# Minibinder mutants against a Bacillales pathogenicity locus protein

The target was the pathogenicity locus protein from Bacillales.

Target sequence: MKKSSPKLPLTSEERINLRKCKVKLTEIALMDIPQLTACLQSTSERAKYLRGLAQFQTIPSIGPKLAQWVTELGYYSLEELKNENGADLTNRLEEHFGYWEDPCVEDSLRCIVHHANHSGSEKSWWHFTDERKQYREKNGYPVSRPATSWHDKKDISK

Starting binder sequence: QKTPEQLKMEEQVRKYYEEQREQGEEVEEVTEEDIEELAKEILEMAKKLGMSPQRLFDFLTRVFGL

Predicted starting complex, target first:
Amino acid sequence: MKKSSPKLPLTSEERINLRKCKVKLTEIALMDIPQLTACLQSTSERAKYLRGLAQFQTIPSIGPKLAQWVTELGYYSLEELKNENGADLTNRLEEHFGYWEDPCVEDSLRCIVHHANHSGSEKSWWHFTDERKQYREKNGYPVSRPATSWHDKKDISK
Amino acid sequence: QKTPEQLKMEEQVRKYYEEQREQGEEVEEVTEEDIEELAKEILEMAKKLGMSPQRLFDFLTRVFGL
């Protein structure tokens, strides 16, 4: 599909600093952390976060909001996801939110885990829909799954 | 000749981009032709995936951004 720059929540100062370093946004996913930290004039934690968002967005069909959600689970690289499981990540994400999401979110998490283990894959989130449907039809969801849907989360979002 | 479904999706896409501009997001200039084409693509994808167009739209806008 399209090879666009990742969408990153850069401050105005960070954008200027990256420009001074002649860093293209498309290059961030591959930069080592000390170099990126220096160019941002920031912390290594901020650099890891931004690089993680960029890495997740290199995956076909994966956008900035899902990338952000993966960082909220504590992952900042594809390497860290290699041994994870899409269904388990989904359960953890929904518990983190306090509400359940559209099933395609799990398809996307399964897609990310697949790409963590298969560099060069061209699969997109919808290639994991049948696998997810089969898994959930057989195994269901954990008993602890939030009862509230993302449609009704207004009371929870605080 | 557009179907009611196409017109409804176009309006949702248009409203999404209007909301993005109001929030100060950097949004490229979006023409009515872009809106029509994106709405058509969403409807076609929903059909291929066996999803309602509304559900797919909600997923795409909340999770990816159009």

All structures and binding outcomes described here were predicted by computation, and none was measured.

## 1. F64Q

The F64Q mutant was built from the starting sequence and was predicted to be by far the stronger binder. In binder helix 3, F64 had rested against target S61, I62, G63 and W125. Q64 instead formed hydrogen bonds to target S108 and the backbone of target G63. This site probably suited an amide because it offered polar groups that a phenyl ring could not satisfy. The mutant became the parent sequence.

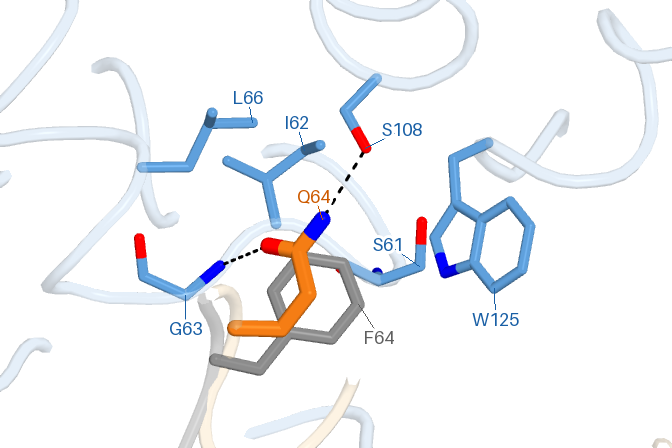
F64Q near target S61, G63, S108 and W125, with the old side chain in gray, the new one in orange and target residues in blue. Dashes in these pictures mark polar contacts in a single prediction; some don't hold up in repeat predictions, and the text doesn't count them.

## 2. L49K

The L49K mutation compromised predicted affinity for the target. L49, in binder helix 2, had lain against target W125 and W126. Lysine stayed against W126 and hydrogen-bonded to its backbone, but lost W125. Neither that bond nor a new salt bridge between binder E26 and target R15 seemed to make up for the lost hydrophobic cover. The parent sequence kept L49.

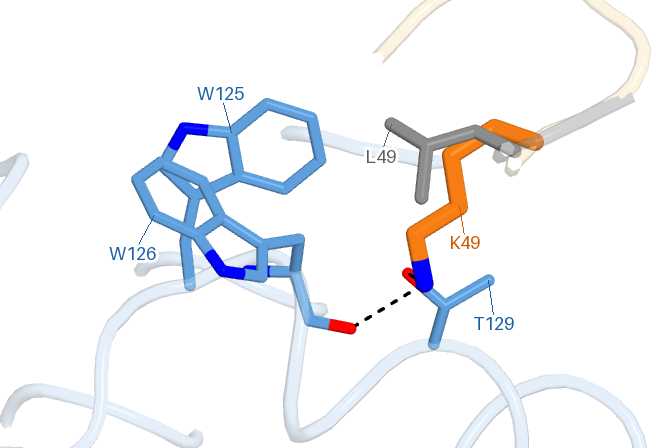
L49K beside target W125, W126 and T129.

## 3. L60W+V63W

Modelled binding after L60W+V63W was far weaker. In binder helix 3, L60 had touched target M1, while V63 had sat against target L66, W69 and V105 and shared a backbone hydrogen bond with L66. The mutant could not be placed reliably on the target and was dropped. The tryptophans may have been too bulky, but their separate effects were unknown.

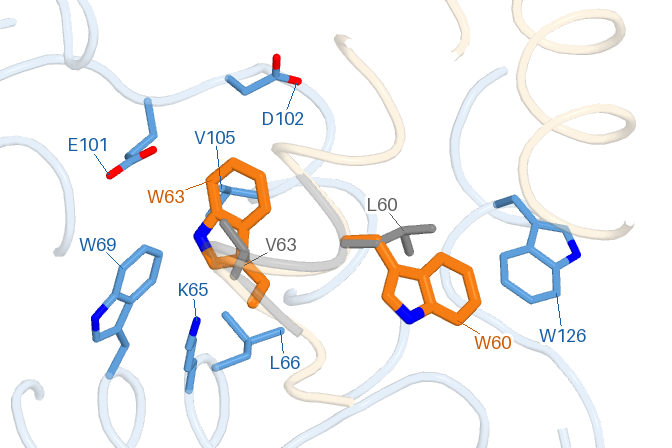
L60W+V63W with target L66, W69, V105 and W126.

## 4. F59S

Built from the F64Q parent sequence, the F59S mutant was predicted to be a much weaker binder. The ring of F59, in binder helix 3, had contacted target D102, C104, V105 and W125, whereas serine only grazed D102 and C104. Binder M51 also lost target C104, and binder V63 exchanged target W69 for C104. The small side chain probably left this largely hydrophobic site unfilled. F59 was retained.

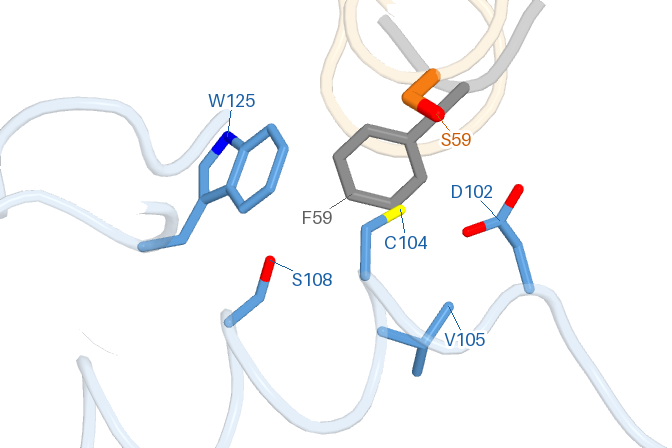
F59S among target D102, C104, V105 and W125.

## 5. R62M

The R62M mutation severely reduced predicted affinity and was not kept. R62, in binder helix 3, had formed a salt bridge with target E101 and leaned on target W150. Methionine did neither and only brushed target K65. Arginine likely fitted here because its long, positively charged side chain could engage a carboxylate and an aromatic ring at once.

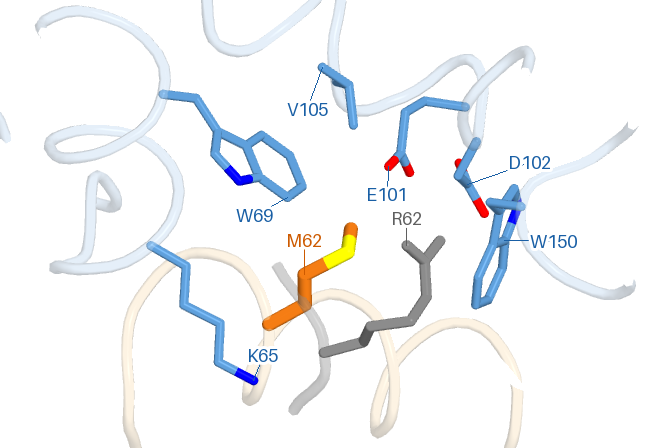
R62M near target K65, E101 and W150.

## 6. R62W

Computed binding after R62W was far weaker. Tryptophan settled against target W69, giving up the arginine's interactions with target E101 and W150. A large aromatic surface was apparently no substitute for them, and the parent sequence stayed as it was.

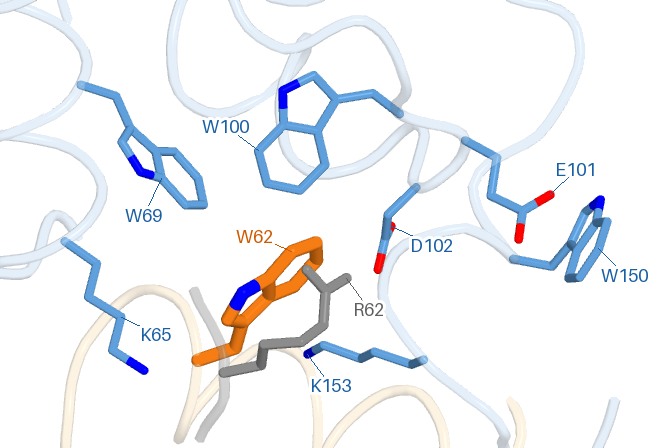
R62W with target W69, E101 and W150.

## 7. K48Y+D58T

The K48Y+D58T mutant was predicted to be a stronger binder than the parent sequence. Neither K48 in binder helix 2 nor D58 in helix 3 had held a consistent target contact in that parent. Y48 lightly touched target W126, and T58 rested on target W150. Uncharged side chains may have been better neighbors for these tryptophans, although neither mutation was tested alone. Both joined F64Q in the parent sequence.

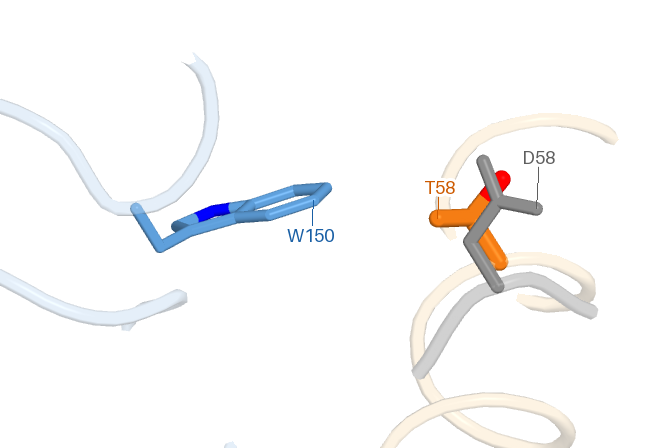
D58T beside target W150.

## 8. Q23R

The Q23R mutation left predicted affinity about the same. This position in binder helix 1 made no lasting contact with the target as either glutamine or arginine, which probably explained its tolerance. A backbone hydrogen bond appeared between binder L49 and target K133 without evident benefit. The mutation was not carried forward.

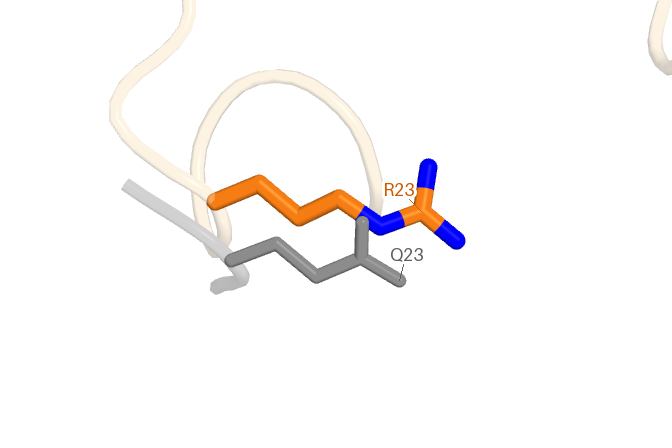
Q23R, with no target residue near enough to be drawn.

## 9. F59S

Predicted binding after F59S, this time in the K48Y+D58T+F64Q parent sequence, was again far weaker. Serine now hydrogen-bonded to target D102, but the ring's contacts with target C104, V105 and W125 were gone, and binder M51 again lost C104. The polar bond seemed a poor exchange for that hydrophobic burial, and F59 stayed.

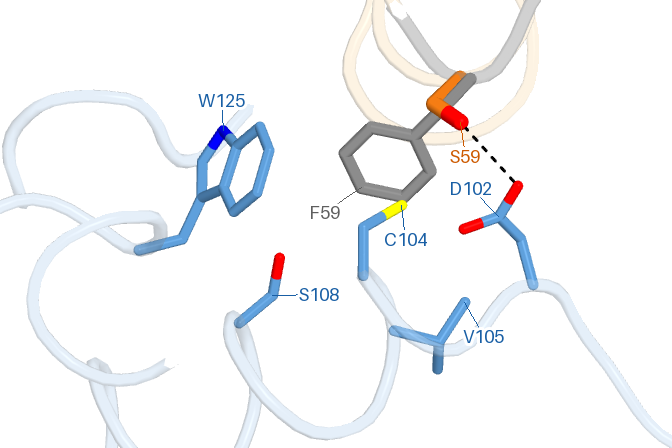
F59S with target D102, C104, V105 and W125.

## 10. F59I

The F59I mutant, made from the same parent sequence, was the weaker binder in the prediction and was set aside. Isoleucine kept target C104 and W125 but no longer reached D102 or V105, and binder M51 lost C104. The setback was smaller than with serine, suggesting that a branched hydrophobic side chain filled part of the space occupied by the ring.

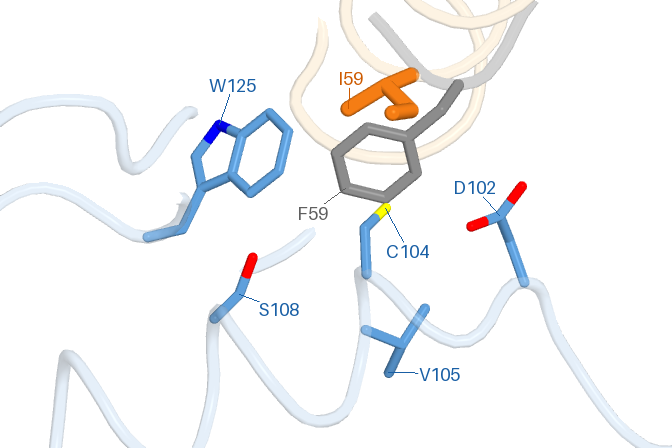
F59I among target D102, C104, V105 and W125.

## 11. M45N

The M45N mutation lowered computed affinity. M45, in binder helix 2, had lain against target W126, which asparagine scarcely reached. A shorter, polar side chain was probably a poor partner for the indole ring. Binder Q64 gained a contact with target L66, but this evidently did not compensate, and the mutant was dropped.

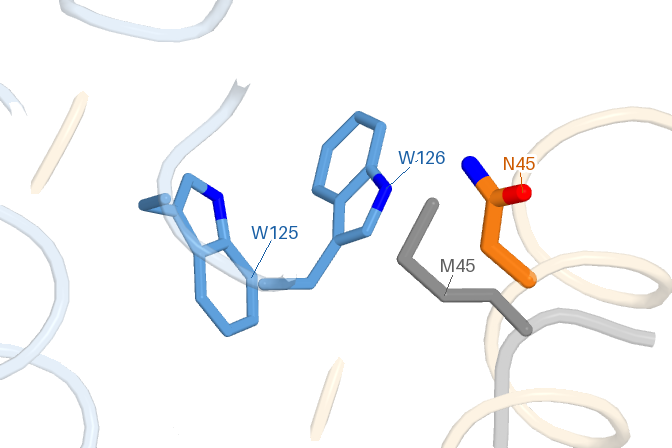
M45N beside target W125 and W126.

## 12. R62I

Modelled binding after R62I was much weaker. Isoleucine contacted target K65 and W69, replacing the arginine's salt bridge to target E101, contact with W150 and backbone hydrogen bond to K65. The binder also shifted on the target. Among other rearrangements, binder F59 lost target D102, and binder Q64 lost its hydrogen bond to target G63. This suggested that the damage extended along helix 3. The parent sequence kept R62.

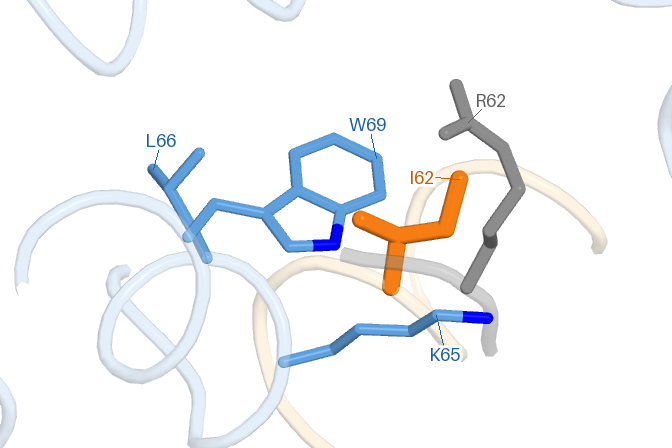
R62I near target K65, L66 and W69, with the old binder laid onto the new pose.

## 13. M45L

The M45L mutant was built from the parent sequence and was predicted to be the stronger binder. Leucine sat against target W126 just as methionine had, so the contacts alone did not explain the gain. Leucine has fewer rotatable bonds and may have provided similar hydrophobic cover at a lower entropic cost. M45L was added to the parent sequence.

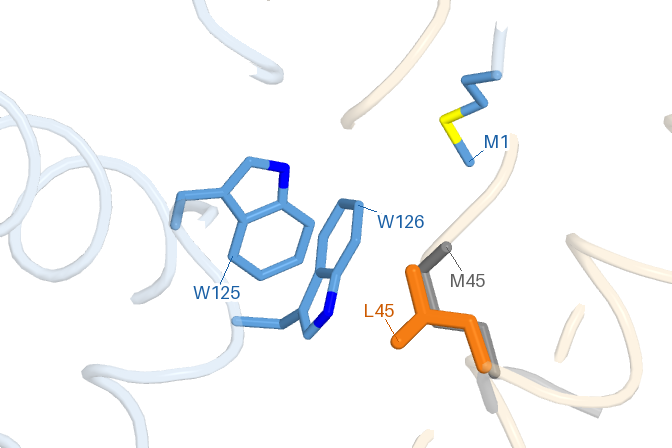
M45L with target M1, W125 and W126.

## 14. R62Y

The R62Y mutation sharply cut predicted affinity and was not kept. Tyrosine lay against target K154 and lost target E101 and W150. Like methionine, tryptophan and isoleucine, it had no positive charge, supporting the inference that the salt bridge was central to this position.

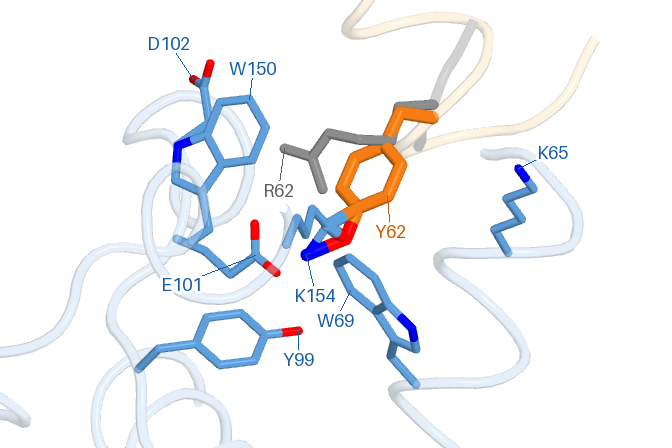
R62Y near target E101, W150 and K154.

## 15. L45Q+L60F

Binding after L45Q+L60F was predicted to be far weaker. Binder Q45 still met target W126, but with a polar side chain. Binder F60 contacted target M1, whereas L60 had rested on target W125, and binder L49 lost target T129. Poorer hydrophobic cover of the two tryptophans was a plausible cause, though the loss could not be assigned to either mutation. Neither was carried forward.

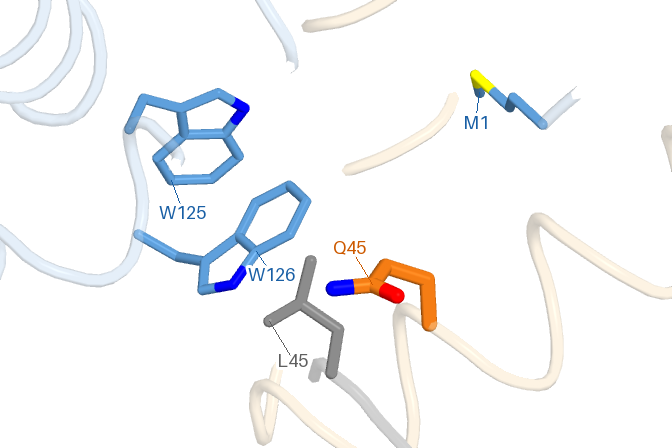
L45Q beside target M1, W125 and W126.

## 16. L49S+F59N

Compared with the parent sequence, the L49S+F59N mutant was modelled as a much weaker binder. Binder S49 kept target W126 but lost W125 and T129. Binder N59 touched target C104 and W125 and hydrogen-bonded to the latter, but lost D102 and V105. Both mutations replaced a hydrophobic side chain with a smaller polar one, so either or both could have been responsible. The parent sequence was unchanged.

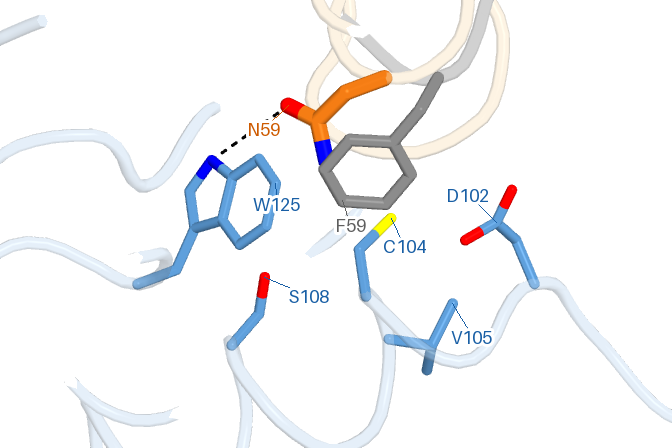
F59N among target D102, C104, V105 and W125.

## Final design and target preferences

The best design was M45L+K48Y+D58T+F64Q. It had a confidently modelled interface and was predicted to bind far more strongly than the starting sequence.

Final binder sequence: QKTPEQLKMEEQVRKYYEEQREQGEEVEEVTEEDIEELAKEILELAKYLGMSPQRLFTFLTRVQGL

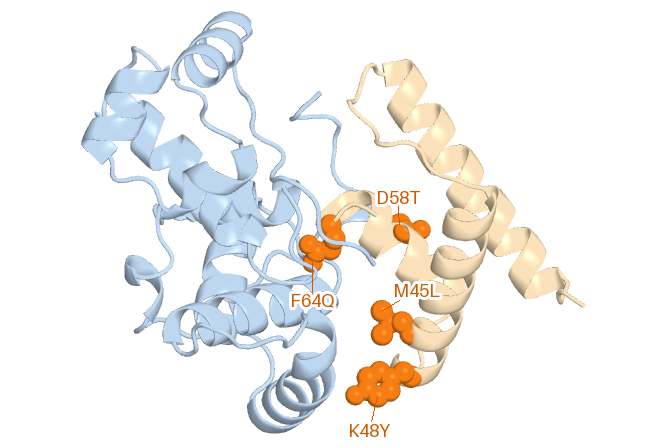
The whole final complex, with the target in pale blue, the binder in pale orange and side chains that differ from the start as orange spheres.

The predictions favored three kinds of side chain on binder helix 3: an aromatic ring at 59 against target D102, C104, V105 and W125, an arginine at 62 to engage target E101 and W150, and a glutamine at 64 to hydrogen-bond with target G63 and S108.

Around these, they favored medium-sized hydrophobic side chains. Binder L45, L49, L56 and L60 covered the target's W125 and W126, with leucine preferred to methionine at 45. Binder M51 met target C104, and binder V63 met target L66 and W69. Binder Y48 and T58 were favored as a pair. Salt bridges from binder E25 and R55 to target K7 and D102, respectively, were also present but were not tested by mutation.

The predictions argued against replacing binder R62 with a neutral hydrophobic or aromatic residue, shrinking F59, or placing polar side chains at 45 or 49. They also disfavored tryptophans at 60 and 63 together. New hydrogen bonds accompanied a large predicted gain at binder position 64, but did not rescue mutants that gave up hydrophobic contact at 49 or 59.